# Side-chain replacements in a nanobody against an archaeal RNA-processing protein

The target was an RNA-processing protein from an Altiarchaeales archaeon.

Target sequence: MQYISIPEERLGVLLKSKREIENKTGTKITVQDTQVSIDGDALNEWIARDIVEAIGSGFEPNIALTLLNENQIFELISIKDFSTSKKDFERRKSRIIGTKGKVIRNLERLTQTKIRVHDKTVGIIGSHEDVHLAKEAILSILSGSKHSTAYRMIEKELKRRELFEF

Starting nanobody, numbered sequentially rather than by an antibody scheme: QVQLQESGGGLVQPGGSLRLSCAASGSVGFFQFKGWYRQAPGKQRELVAAIDIVGDTLYADSVKGRFTISRDNAKNTVYLQMNSLKPEDTAVYYCTAQGKPPSFSYWGQGTQVTVSS

A model of the two together, with the target as the first chain:
Amino acid sequence: MQYISIPEERLGVLLKSKREIENKTGTKITVQDTQVSIDGDALNEWIARDIVEAIGSGFEPNIALTLLNENQIFELISIKDFSTSKKDFERRKSRIIGTKGKVIRNLERLTQTKIRVHDKTVGIIGSHEDVHLAKEAILSILSGSKHSTAYRMIEKELKRRELFEF
Amino acid sequence: QVQLQESGGGLVQPGGSLRLSCAASGSVGFFQFKGWYRQAPGKQRELVAAIDIVGDTLYADSVKGRFTISRDNAKNTVYLQMNSLKPEDTAVYYCTAQGKPPSFSYWGQGTQVTVSS
């Protein structure tokens, strides 16, 4: 049995998709307040926990459910781990989102991942290679690098991959 | 098709140690999970330890702190270090490599571990 807490404001989204998650993972999901318990075969519990955590981190259920697909992975980054104060936290969070979400959209386009910022976290869903690339870019921005530096890093790595594929 | 071969099982005294190895051969790709299950006589097969594609691990409560799963991706091999062995650890240990449910799974033939004074 697995246990996970999710933000209260995400419980409604989880509850609407609970039955579909249970059916597709072969698990039973119980929600009490903000605590979610997941019971089933141990590896099925592990996959269901990832889906639940993705919903809690801001992903729509249809996107979170893509974690059932082979080679789709989920990574979670704590923005607070980079912050020294509440004001610093809000500044770093704002840098990741960008004006009207432009930074998130650019990172998604360049890395072919799905990215959501919710509360204190940045969630990333995509292929193993793509998620690692997006994570490196996000960590760079959170550490203070310019957005253009992070974008150039992504483009350099994509060119490197093309050369190794020939 | 993937073939899994376990090694390292045997007879050991309580408090002893064993190291299980599982070598994969064939068309080896990315698996969401690699790990070890065990089955004692008259019991259902249970998870012992697993490692996922990103390197996160899961252990059964009964083995936490005593067993360590690790892998060597260059050799396509998964290891289970088993320390402080108890008679209740006696079982057939199966290596597995699995995709995401309800996807495919591959299993080894099993290796006997017997903890007896």

Every structure here was modelled and every verdict on binding is a prediction, with nothing measured.

1. The I51F candidate was set against the starting design, the first baseline, and its predicted binding was far inferior. In the binder's CDR2, I51 had only grazed the target's W46, and with phenylalanine there the complex could not be placed reliably. So slight a contact hardly explains the loss, though the larger ring may have disturbed the nanobody's own packing. I51 stayed.

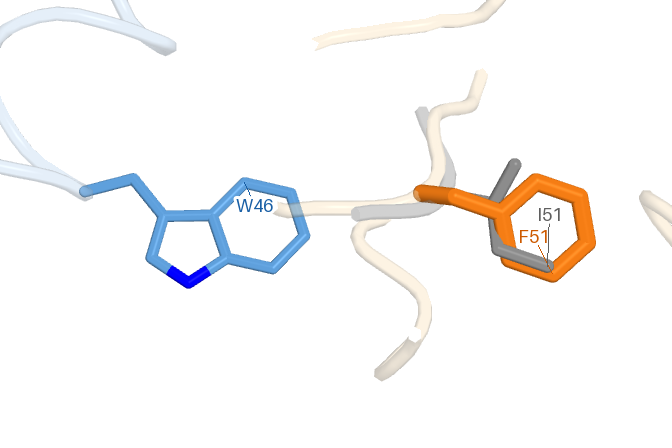
I51F is overlaid on the earlier design's pose near target W46, with the old side chain gray, the new one orange and the target residue blue. Throughout, dashed lines are the polar contacts of just the one model drawn; the text counts only contacts that most of the models share.

2. Putting K100Y into the binder's CDR3 made the expected affinity fall steeply. The lysine had rested against target I47 and L68 and hydrogen-bonded to the main chain of target L67, N69 and Q72, while its own backbone bonded to target E70. The tyrosine candidate had no dependable binding mode and was dropped. A lysine's ammonium group can donate to several carbonyls at once, which a phenol presumably could not imitate.

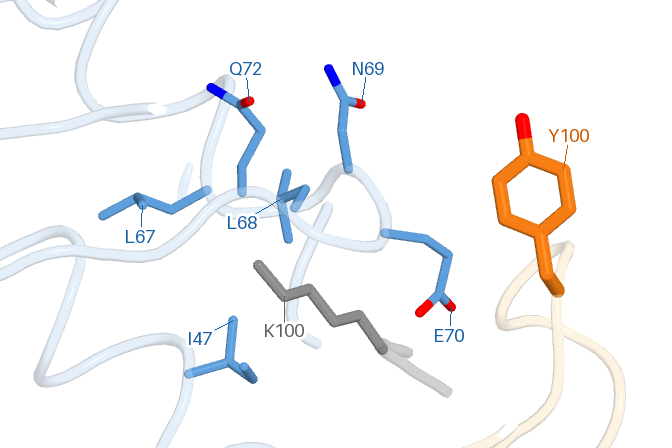
K100Y is overlaid on the earlier pose among target I47, L67, L68, N69, E70 and Q72.

3. Benchmarked against the baseline, P101L ranked higher for predicted binding. The CDR3 proline had sat loosely by target K24, N44 and L68, whereas the leucine made a backbone hydrogen bond to target E70. Proline lacks an amide hydrogen, so restoring that donor plausibly helped. This candidate became the baseline.

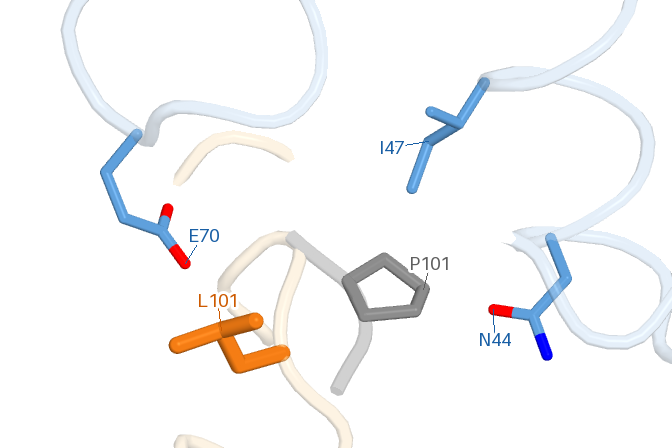
P101L is shown with target N44, I47 and E70.

4. Together, L58R and K100L were expected to weaken the complex severely. Binder L58, in CDR2, had lain against target W46, and K100 had still held its hydrogen bonds to the target's main chain. No trustworthy arrangement emerged for the pair, and neither replacement was kept. A leucine side chain cannot make those bonds, which fits the K100Y result, but putting a charge beside the tryptophan may also have hurt.

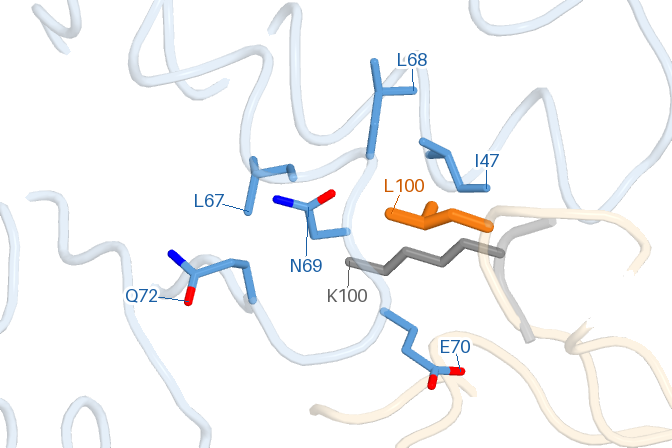
K100L is shown with target I47, L67, L68, N69, E70 and Q72.

5. Following Q32F and V54G, modelled binding was enhanced. In CDR1, the glutamine had only brushed target E70 and I73, while the phenylalanine settled against I73, a suitably nonpolar partner. In CDR2, the valine had skimmed target I73, E75 and H128, and the glycine remained marginally near the latter two. Binder F30 also picked up contact with target E70. Either replacement could have been responsible, and both were carried forward.

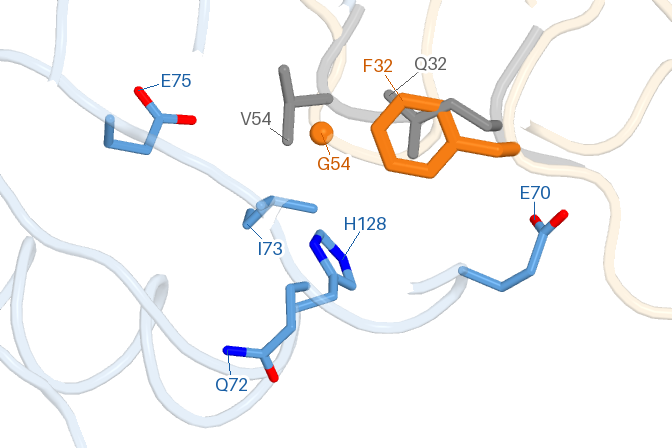
Q32F and V54G are shown with target E70, Q72, I73, E75 and H128.

6. Computed binding after A50L was far worse than that of the baseline. Both alanine and leucine at this CDR2 position met target W46, but the binder's framework residue L47 lost its contact with target A42. The extra bulk probably wedged the surfaces apart where a methyl group had been enough. The alanine was retained.

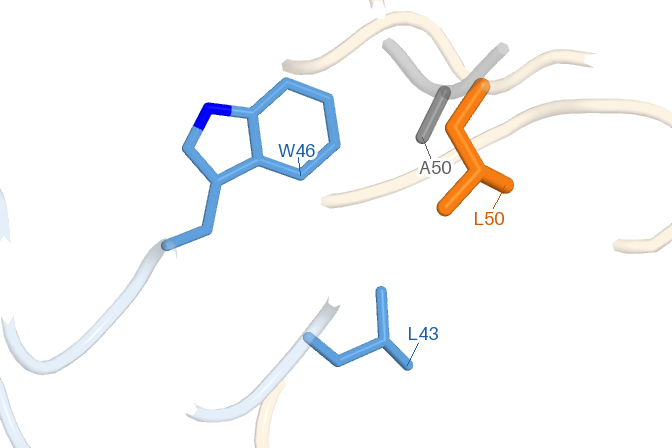
A50L is shown with target L43 and W46.

7. Set against the baseline, G99S came out superior in predicted binding. This CDR3 position made only glancing contact with target E70 before and after. The visible change lay in CDR1, where binder F32 now leaned on E70 and made a backbone hydrogen bond to it, while F30 let go. Serine is less flexible than glycine and may have acted indirectly, by settling the neighbouring loops. It joined the baseline.

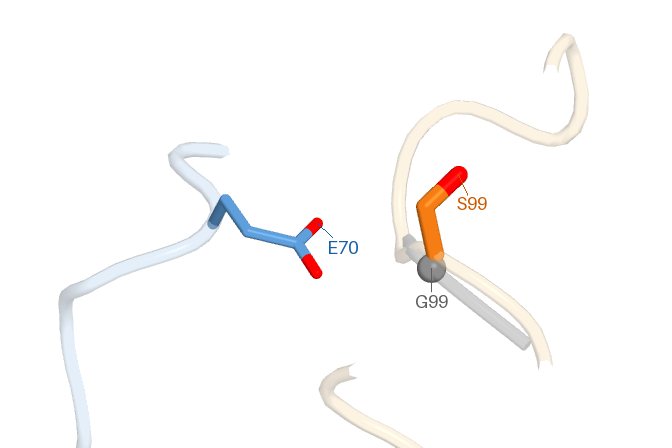
G99S is shown with target E70.

8. When I51P went into the binder, predicted affinity dropped sharply. The isoleucine had again been at the very edge of target W46, and the proline candidate gave no credible docked structure. Proline removes a backbone donor and fits poorly in a β-strand. Taken with I51F, this suggested that I51 mattered chiefly for the shape of CDR2, and it was left in place.

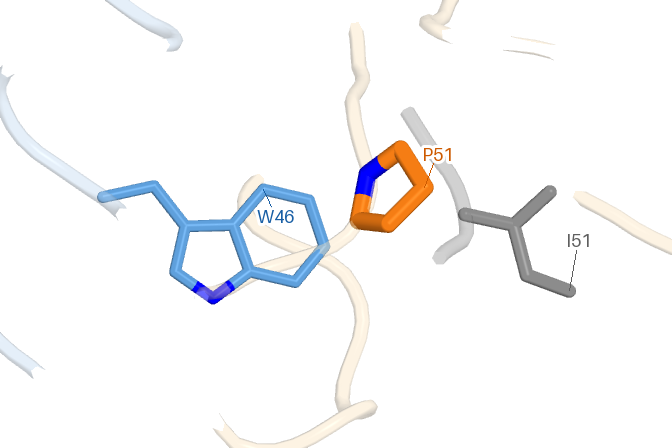
I51P is overlaid on the earlier pose beside target W46.

9. Compared with the baseline, F33E ranked far lower for modelled binding. The CDR1 phenylalanine had covered L43, W46 and I47, a hydrophobic patch on a target helix, and with glutamate the binder found no convincing position. Giving up the ring and burying a carboxylate against that patch would both be costly, which likely accounted for the result. The candidate was discarded.

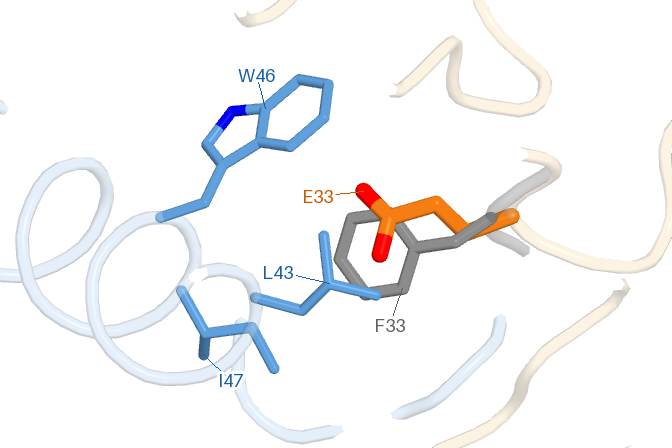
F33E is overlaid on the earlier pose against target L43, W46 and I47.

10. D56N was expected to strengthen the complex. The CDR2 aspartate had sat close to target E75, bringing two negative charges together, whereas the asparagine hydrogen-bonded to that glutamate. An amide of nearly the same size had apparently turned a repulsion into an attraction. N56 was carried forward.

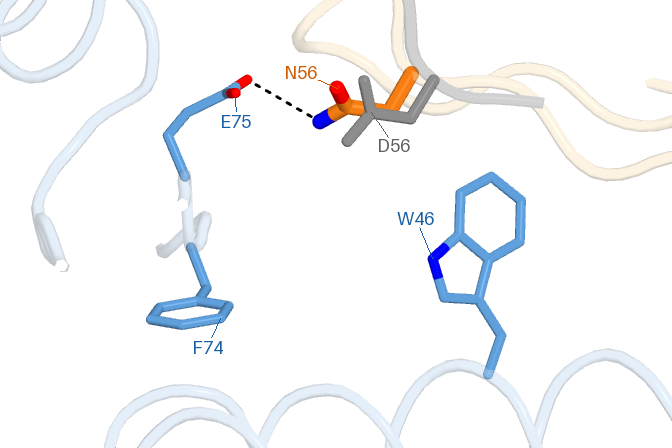
D56N is shown with target W46, F74 and E75.

11. After D52N, predicted binding improved. Both side chains at this CDR2 position lay against target W46, so the contacts did not explain the gain. A neutral amide may simply have been cheaper to bury beside the indole than a carboxylate. This candidate became the baseline.

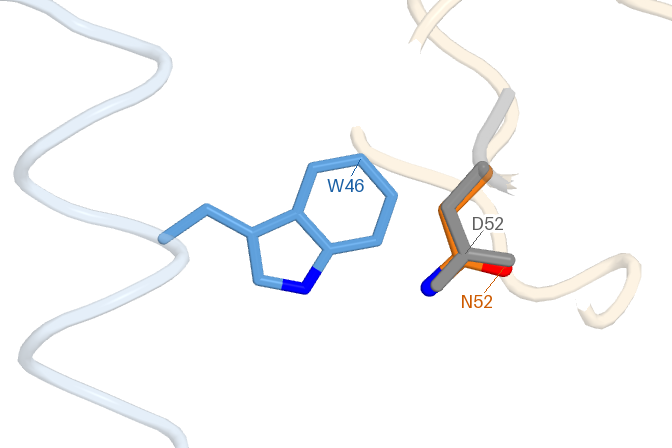
D52N is shown with target W46.

12. With F33V and I51V together, computed binding was far poorer than the baseline's. Binder V33 still reached target L43 and W46 but no longer I47, and V51 was as peripheral to W46 as the isoleucine had been. Binder F32 lost its packing against target E70 and I73, although K100 gained contact with target L68. Incomplete cover of the helix was a plausible cause, but position 51 had already proved sensitive, so the effects could not be separated. Both were set aside.

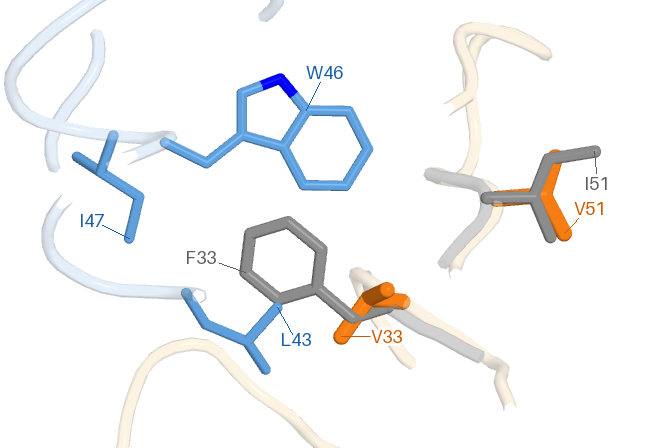
F33V and I51V are shown with target L43, W46 and I47.

13. The G54P candidate was weighed against the baseline, and its predicted binding was inferior. Glycine had been on the fringe of target I73, E75 and H128, and proline made firmer contact with I73. However, binder N56 lost its hydrogen bond to target E75, and binder F32 its packing against target E70. The rigid ring perhaps reshaped CDR2 at a cost greater than the new contact repaid. Glycine remained.

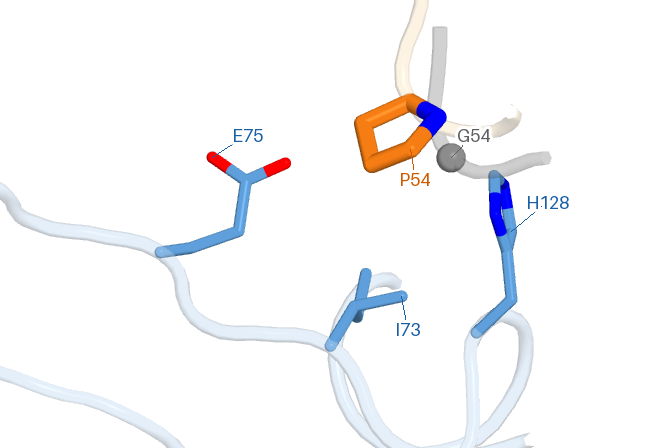
G54P is shown with target I73, E75 and H128.

14. With T57I in the binder, expected affinity held about level. Either residue at this CDR2 position scarcely reached target W46, although the neighbouring binder N56 now rested against it. The side chain seemed too peripheral for added hydrophobicity to matter, and the baseline kept its threonine.

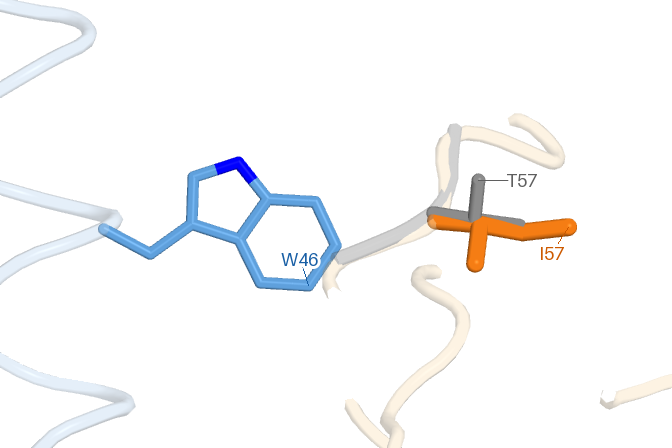
T57I is shown with target W46.

15. Benchmarked against the baseline, the candidate carrying F33Y and N52G ranked far lower for predicted binding. The tyrosine covered target L43, W46 and I47 as phenylalanine had, but the glycine gave up most of the asparagine's contact with W46. Binder L47 also came away from target L43, and binder N56 lost its bond to target E75. A poorly accommodated hydroxyl, a slacker CDR2 or both could have been responsible. Neither replacement was adopted.

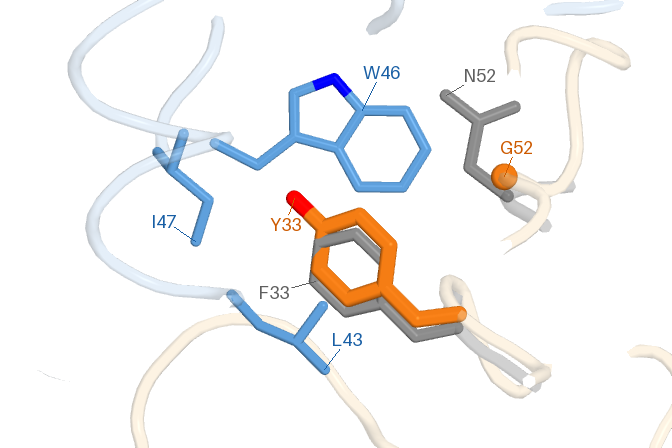
F33Y and N52G are shown with target L43, W46 and I47.

The best design overall was candidate 11, which carried Q32F, D52N, V54G, D56N, G99S and P101L. Its predicted binding was far better than that of the starting nanobody, and its interface was modelled with confidence.

Final sequence: QVQLQESGGGLVQPGGSLRLSCAASGSVGFFFFKGWYRQAPGKQRELVAAINIGGNTLYADSVKGRFTISRDNAKNTVYLQMNSLKPEDTAVYYCTAQSKLPSFSYWGQGTQVTVSS

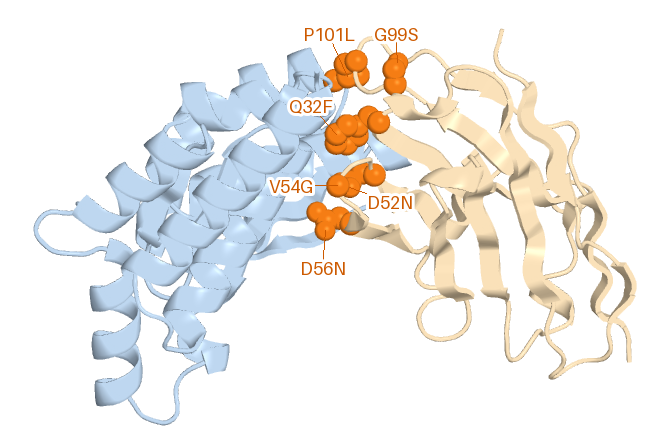
The whole final complex is shown with the target pale blue, the binder pale orange and the side chains that differ from the start as orange spheres.

Against this target, the predictions favored a binder with two anchors. One was nonpolar cover for the target helix bearing A42, L43, W46 and I47, with binder F33 at its centre and L47, N52, L58, Q98 and L101 around it. The other was a lysine at binder position 100, hydrogen-bonding to the main chain of target L67, N69 and Q72.

Around those anchors, they favored neutral amides over aspartates at binder positions 52 and 56, facing target W46 and E75 respectively, along with serine at 99 and leucine, with its free backbone amide, at 101. Binder F32, against target E70 and I73, was favored jointly with G54, while binder I53 lay against target H128. The models argued against an acid at binder position 33, extra bulk at 50, phenylalanine or proline at 51, proline at 54, and giving up the lysine at 100.